# Questioning a Binder for NusG

The target is the transcription termination/antitermination protein NusG from Eubacteriales.

Target sequence: METDMKWYAIFVETGQEEKLKQLIDTLYPDDNIKILIPKRRLIERRQGKKHEVIKILFPGYVLIQTVMAVSMYYRLSRLPMVYSILKDECEPVPIRDEEMAVILSLTSEGDTIGFSEVYREGDRIVVINGPLKGLEGIIEKFDARKNRIKVCIQFLGREKRIDLGAHLVDKCRP

Starting binder, the first reference: MRYELFKKVSELIKKTKSVDELEKLLKKFSEDEVIMFVYLYMLYFEENNGDSEEFQEFVKILRKRVNQ

Structure prediction before any mutation:
Amino acid sequence: METDMKWYAIFVETGQEEKLKQLIDTLYPDDNIKILIPKRRLIERRQGKKHEVIKILFPGYVLIQTVMAVSMYYRLSRLPMVYSILKDECEPVPIRDEEMAVILSLTSEGDTIGFSEVYREGDRIVVINGPLKGLEGIIEKFDARKNRIKVCIQFLGREKRIDLGAHLVDKCRP
Amino acid sequence: MRYELFKKVSELIKKTKSVDELEKLLKKFSEDEVIMFVYLYMLYFEENNGDSEEFQEFVKILRKRVNQ
């Protein structure tokens, strides 16, 4: 593994995240660029019916793993939907390893975070299966009726409270 | 505003008979203008048909201009 490959947050016009990915893939197909736009699968009720939807986890941000040389910074920053690349004064700043580790864990099966299976044990929420398994510490509350579990994660040095999908299950499933 | 420029470039590409001639034509535009053409062309084909042989050939030429 290249030790100078790091993850960076690209701030873009909201709604243009996938188009940025498409434009990078079109313009720079031979470059060593990995692009992650984390998404979450949720259930919404419309007109009394349940519908699965997919929403971007961090609207306005695209995560890119690359060697951020000066030329790469320039090539990304000039793209029309890009507002900025996360930086400290004039230097791009990688996403903190501890923040990125949580994001990568949640997206280990793909860019879309699926449903977790959970049950209540007293005041605690226990994850039996799914992307939140082993991450119970970030869980704040669970709404079984809405199939929503609220988590608190760190992103770019700030707390973000985000709903993920979850199903209430029976502890004795097998 | 950028739409009229996109239309003009699209018509010039359709009239151009060779890759070399097209590359010379594209040097009249800045790299940022060429990137905007790729972006607008992607939006146009996404709305209409997605993938065409013309678009793929166009992208190859634009990629060369941007990556020089």

Every structure here is a computer prediction, and each binding outcome is judged from those predictions, not measured in a laboratory.

## E31A, R63N and N67D

Q: Would you expect E31A, on helix 3 of the binder, combined with R63N and N67D, both on helix 4, to help this binder engage the target?

A: No, the trio is predicted to hinder engagement, and the reference stays as it is. In the reference, the binder's E31 forms a salt bridge with the target's R78. The side chain of R63 hydrogen-bonds to the backbone of the target's T26 and packs against L27 and P29, while that of N67 hydrogen-bonds to the backbone of L27 and packs against Y28. The model can't settle on a pose for the new design, so its contacts can't be read. Perhaps the shorter N63 can't cover what R63 did, but three changes came together and none can be singled out.

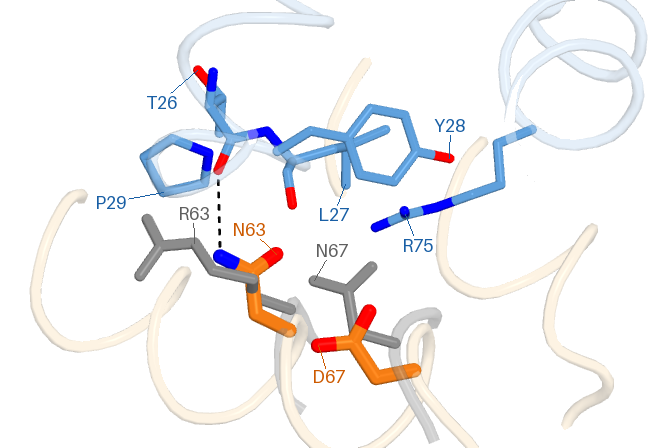
Close-up of R63N and N67D, with the old side chains gray, the new ones orange and the target's T26, L27, Y28, P29 and R75 blue. Throughout, dashed lines are the polar contacts of just the one model drawn; a bond that most other predictions lack is treated as absent in the text.

## E31I

Q: Categorise E31I, a change on helix 3 of the binder: affinity-enhancing, affinity-reducing or affinity-neutral?

A: Predicted to be affinity-enhancing, so I31 is carried forward into the reference. The salt bridge between the binder's E31 and the target's R78 disappears, and I31 packs against R78 instead. On helix 4, the binder's V66 also gains packing on the target's L27. A likely reason is that the neighbouring D32 still offers R78 a negative charge, leaving position 31 free to supply a greasy surface.

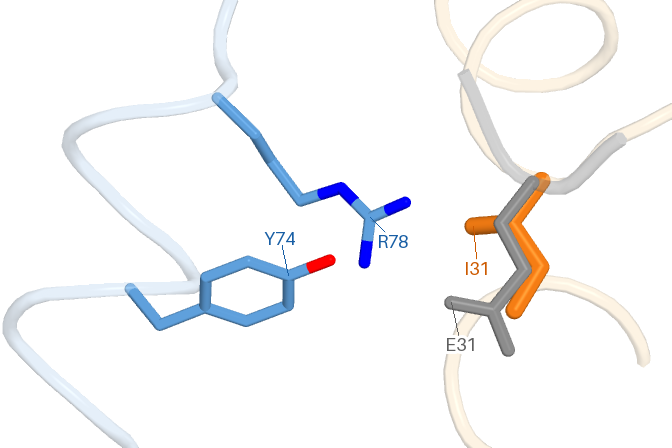
Close-up of E31I, with the target's Y74 and R78.

## V38A

Q: Does V38A, in the middle of helix 3, reduce binding to the target?

A: Yes, it is predicted to reduce it, and V38 stays. In the reference, V38 packs against the target's L23 and L27; A38 keeps only a faint touch on L23. On helix 4, the binder's L62 gains packing on L27, but V66 loses its own, and N67 loses both its hydrogen bond to the backbone of L27 and its packing on Y28. Alanine is probably just too small to fill the space beside these leucines.

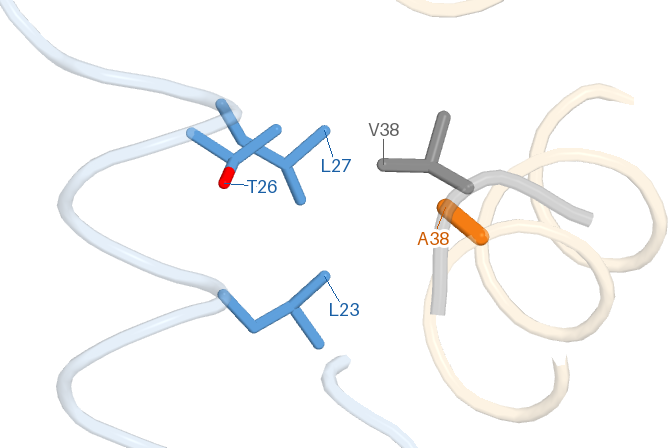
Close-up of V38A, with the target's L23, T26 and L27.

## E46D

Q: Identify the impact of E46D, towards the end of helix 3, on the binding strength of this binder.

A: Predicted binding strength is essentially unaffected, and the reference keeps E46. That residue forms a salt bridge with the target's K19, whereas D46 holds no lasting contact. Aspartate has the same charge on a shorter side chain, which may be why the bridge is lost. Since the outcome barely moves, this salt bridge seems to contribute little in the model.

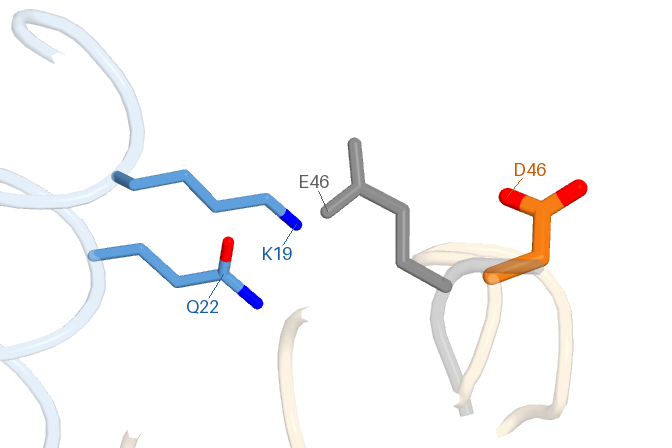
Close-up of E46D, with the target's K19 and Q22.

## M42I, L43V and K60A

Q: Tell me if M42I and L43V on helix 3, together with K60A on helix 4, compromise binding.

A: They don't; the prediction is that they strengthen it, and all three changes join the reference. Yet the contacts hardly differ. At position 42, isoleucine packs against the target's Q22 and L23, just as methionine did. At 43, valine packs against K19, as leucine did. Position 60 has no steady contact with the target before or after. These contacts don't explain the gain, and the trio doesn't show which change matters.

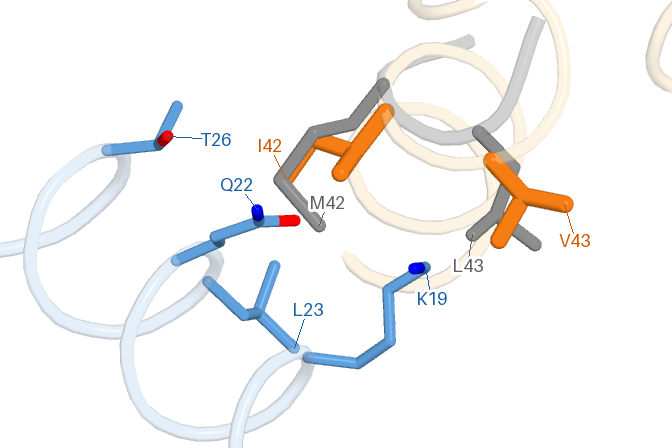
Close-up of M42I and L43V, with the target's K19, Q22, L23 and T26.

## I31M, Y39P and I42V

Q: Will I31M, Y39P and I42V, all on helix 3, let the binder engage the target more strongly?

A: No, far less strongly, according to the prediction, and none of the three is kept. In the reference, the binder's Y39 hydrogen-bonds to the target's Q16 and packs against K19, L23, P80 and M81. I31 packs against R78, and I42 against Q22 and L23. The new design has no trustworthy pose to compare. Proline is a poor fit inside a helix, so Y39P is a natural suspect, though the combination can't prove it.

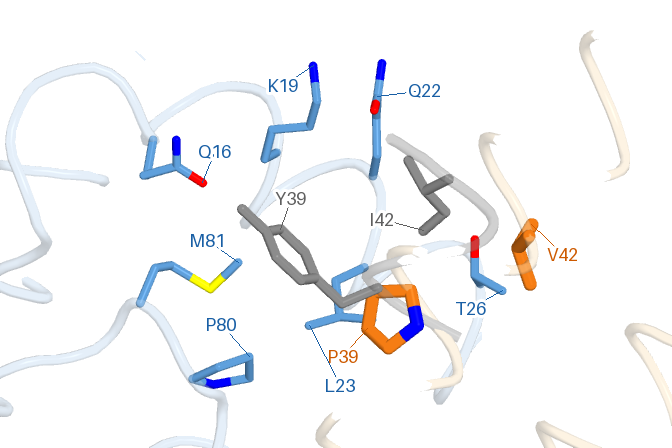
Close-up of Y39P and I42V, the variant laid onto the earlier design's pose, with the target's Q16, K19, Q22, L23, T26, P80 and M81.

## E46D, on the updated reference

Q: Would you expect E46D to help now that the binder carries I31, I42, V43 and A60?

A: No, predicted engagement again seems unaffected, and E46 remains. In this reference, E46 has a salt bridge with the target's K19 and also a hydrogen bond to Q22. D46 loses both, keeping only a marginal contact with Q22. The shorter acid probably reaches less well, but the model again puts little weight on what is lost.

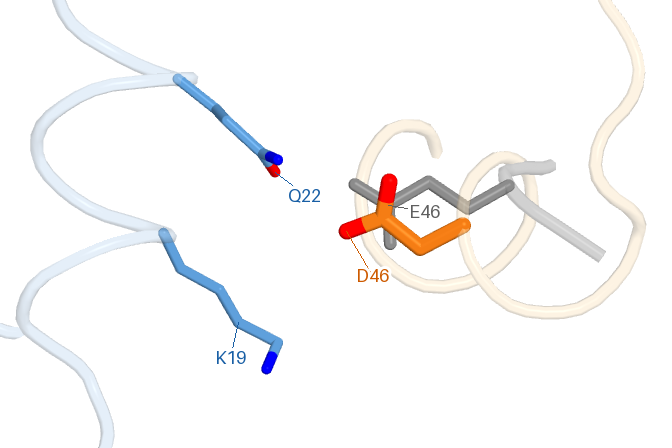
Close-up of E46D, with the target's K19 and Q22.

## V38A, on the updated reference

Q: Categorise V38A in this newer setting: affinity-enhancing, affinity-reducing or affinity-neutral?

A: Affinity-reducing, by prediction, so V38 stays. Here the binder's V38 packs against the target's L23, T26 and L27, and A38 retains only weak contact with the two leucines. The binder's I35 also loses its packing on L79. N67 gains a hydrogen bond to R75, which evidently doesn't make up the difference. As before, lost side-chain bulk is the simplest explanation.

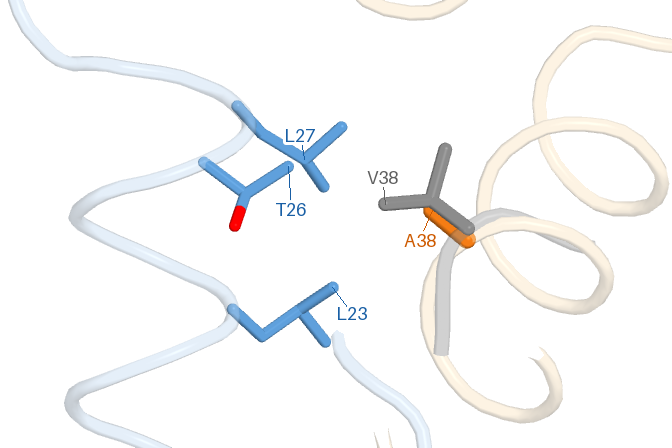
Close-up of V38A, with the target's L23, T26 and L27.

## V38P

Q: Does V38P reduce binding to the target?

A: Yes, and the predicted drop is large; the reference is unchanged. V38's packing on the target's L23, T26 and L27 has no readable replacement, because the model finds no dependable pose for the proline design. This change stands alone, so the result belongs to it. Proline probably disturbs helix 3, which carries many of the binder's contacts.

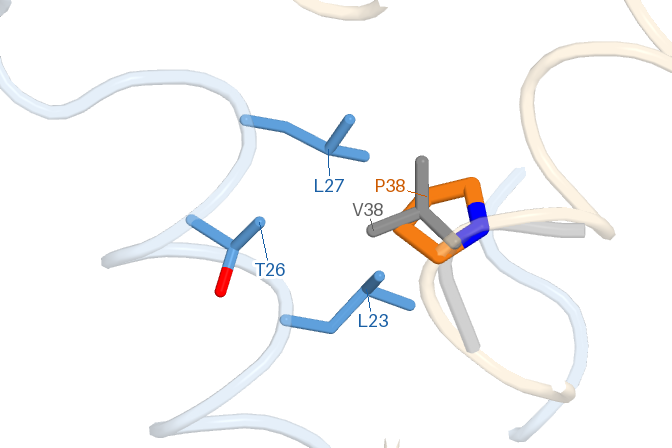
Close-up of V38P, with the target's L23, T26 and L27.

## V38I, Y39M and E46Y

Q: Identify the impact of V38I, Y39M and E46Y, three changes along helix 3, on binding strength.

A: Predicted binding strength falls sharply, and the reference keeps V38, Y39 and E46. Between them, these residues pack against the target's L23, T26 and L27, hydrogen-bond to Q16 and Q22, and form the salt bridge with K19. Y39 also packs against K19, L23, P80 and M81. The new pose is too uncertain to show what survives. Methionine lacks tyrosine's hydroxyl and aromatic ring, which may hurt at position 39, but the blame can't be divided among the three.

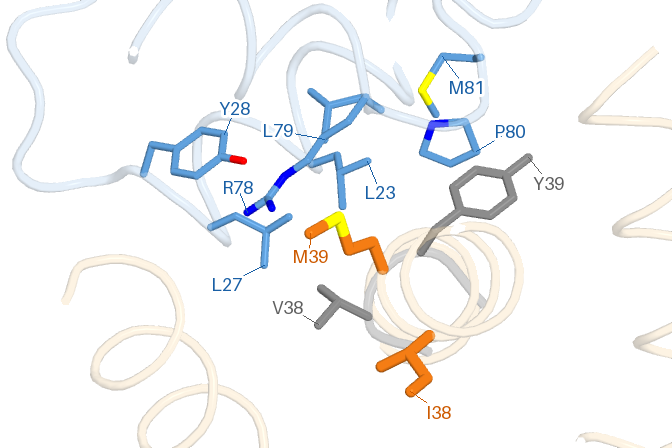
Close-up of Y39M and V38I, with the target's L23, L27, Y28, R78, L79, P80 and M81.

## I35F

Q: Tell me if I35F, on helix 3, compromises binding.

A: Yes, binding is predicted to be badly compromised, and I35 stays. In the reference, I35 packs against the target's L27, R78 and L79. With F35, the model no longer gives a reliable pose, so its contacts are unknown. Phenylalanine is just as greasy but bulkier, and probably doesn't fit the space that isoleucine fills.

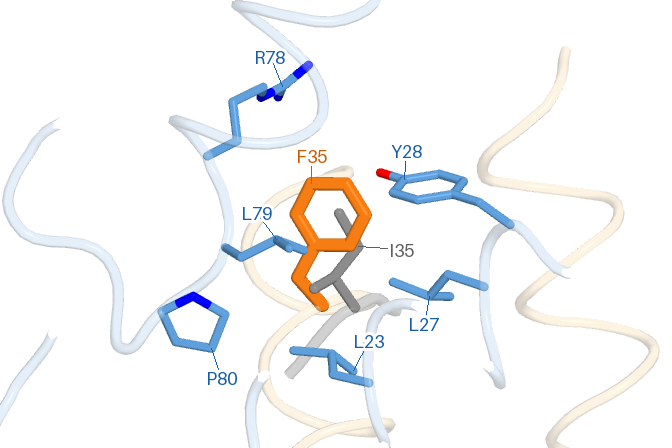
Close-up of I35F, with the target's L23, L27, Y28, R78, L79 and P80.

## Y41L

Q: Will Y41L, on helix 3, let the binder engage the target more strongly?

A: Yes, much more strongly, by prediction, and L41 enters the reference. Neither Y41 nor L41 has a steady contact with the target. The differences lie elsewhere: the binder's M1 gains a hydrogen bond from its backbone to the target's E13 and packs against Q16 and P80, while Y39 loses its packing on P80. The change at 41 may act indirectly, through the binder's own shape, but the contacts don't show how.

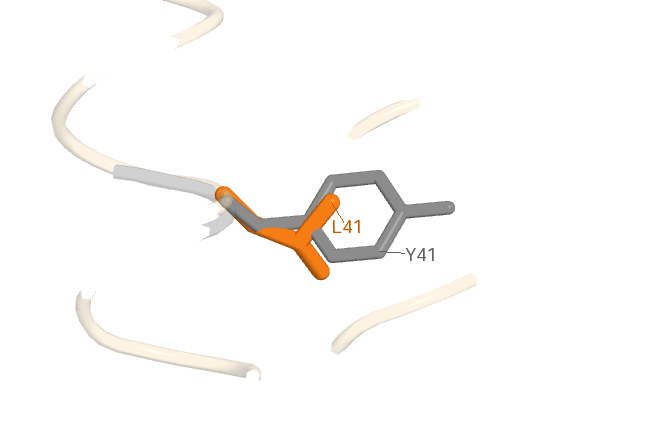
Close-up of Y41L, where no target residue is close enough to be drawn.

## E54L

Q: Would you expect E54L, on helix 4, to help this binder engage the target?

A: No, it is predicted to hinder engagement severely, and E54 stays. Position 54 has no steady contact with the target in either design. What goes missing is at the start of the chain, where M1 loses its backbone hydrogen bond to the target's E13 and its packing on Q16 and P80. Swapping a charged side chain for a greasy one may unsettle the binder itself, though the contacts can't confirm that.

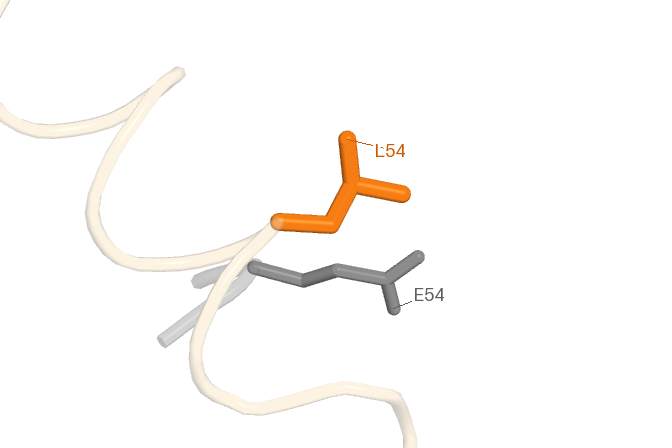
Close-up of E54L, where no target residue is close enough to be drawn.

## S10A

Q: Categorise S10A, on helix 1: affinity-enhancing, affinity-reducing or affinity-neutral?

A: Predicted to be affinity-reducing, so S10 stays. Serine and alanine at this position both lack a steady contact with the target. Once more, the binder's M1 loses its contacts with E13, Q16 and P80. Alanine gives up serine's hydroxyl, but nothing in the contacts says why that should matter here.

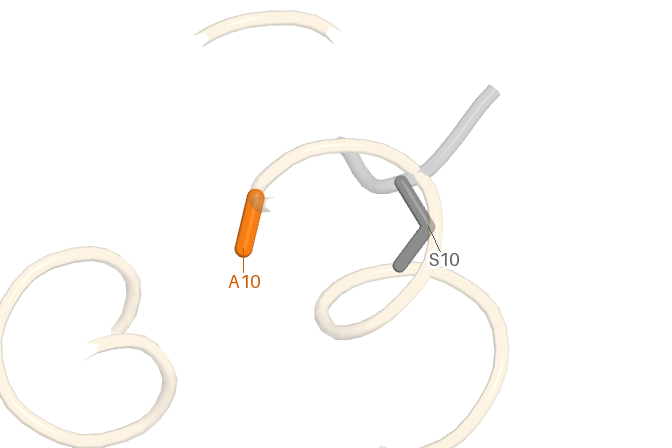
Close-up of S10A, the old binder laid onto the new pose, where no target residue is close enough to be drawn.

## R2N

Q: Does R2N, in the loop at the start of the binder, reduce binding to the target?

A: No, predicted binding holds at about the same level, and the reference keeps R2. The side chain of R2 hydrogen-bonds to the backbone of the target's R78 and packs against P80; N2 does neither. The backbone-to-backbone hydrogen bond with P80 survives. Nearby, the binder's M1 gains packing on M81, and Y3 on E13. Those gains may offset the loss of arginine's longer side chain.

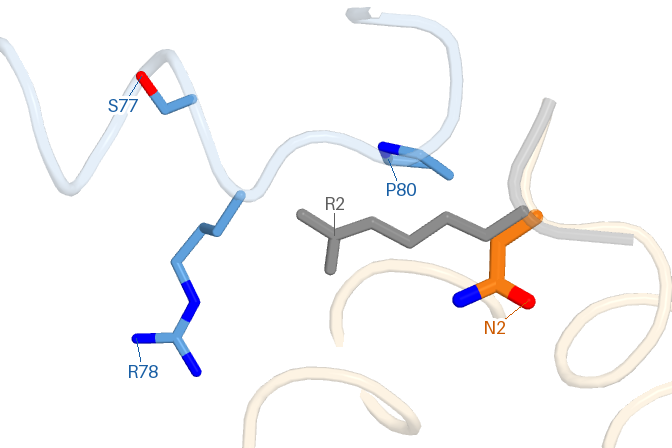
Close-up of R2N, with the target's S77, R78 and P80.

## The overall best

The best design is the reference that took on Y41L. It carries E31I, M42I, L43V, K60A and Y41L, and is predicted to bind far better than the starting binder.

Final sequence: MRYELFKKVSELIKKTKSVDELEKLLKKFSIDEVIMFVYLLIVYFEENNGDSEEFQEFVAILRKRVNQ

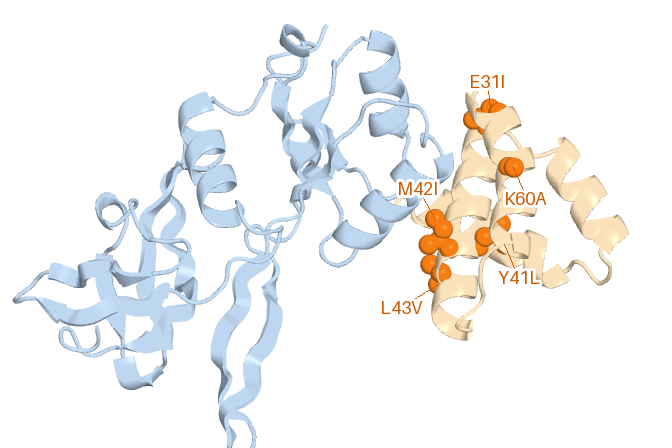
The whole final complex, target pale blue and binder pale orange, with the side chains that differ from the start as orange spheres.

## What NusG wants from a binder

The predictions favor a binder whose helix 3 carries most of the interface, supported by helix 4 and the first two residues.

At position 38, they favor valine, packed against the target's L23, T26 and L27. Alanine loses ground twice and proline loses far more; isoleucine was tried only in a failed combination, so it remains open. At 35, isoleucine is favored over the bulkier phenylalanine. At 31, isoleucine against R78 outdoes glutamate, with D32 still supplying a negative charge.

Y39 has the widest set of contacts and is worth keeping, although its replacements failed only alongside other changes. Position 46 suits an acid near K19, and either length will do. Isoleucine at 42 and valine at 43 came with an improvement, but their separate shares are unknown. On helix 4, R63 and N67 make polar contacts with the target's backbone; their replacements were tested only together, so keeping them is the cautious choice. Position 2 tolerates asparagine as well as arginine.

Avoid proline within helix 3, and avoid trimming or overfilling the greasy contacts. Finally, don't assume that positions away from the target are free to change: 10, 41 and 54 all shift the predictions without touching it.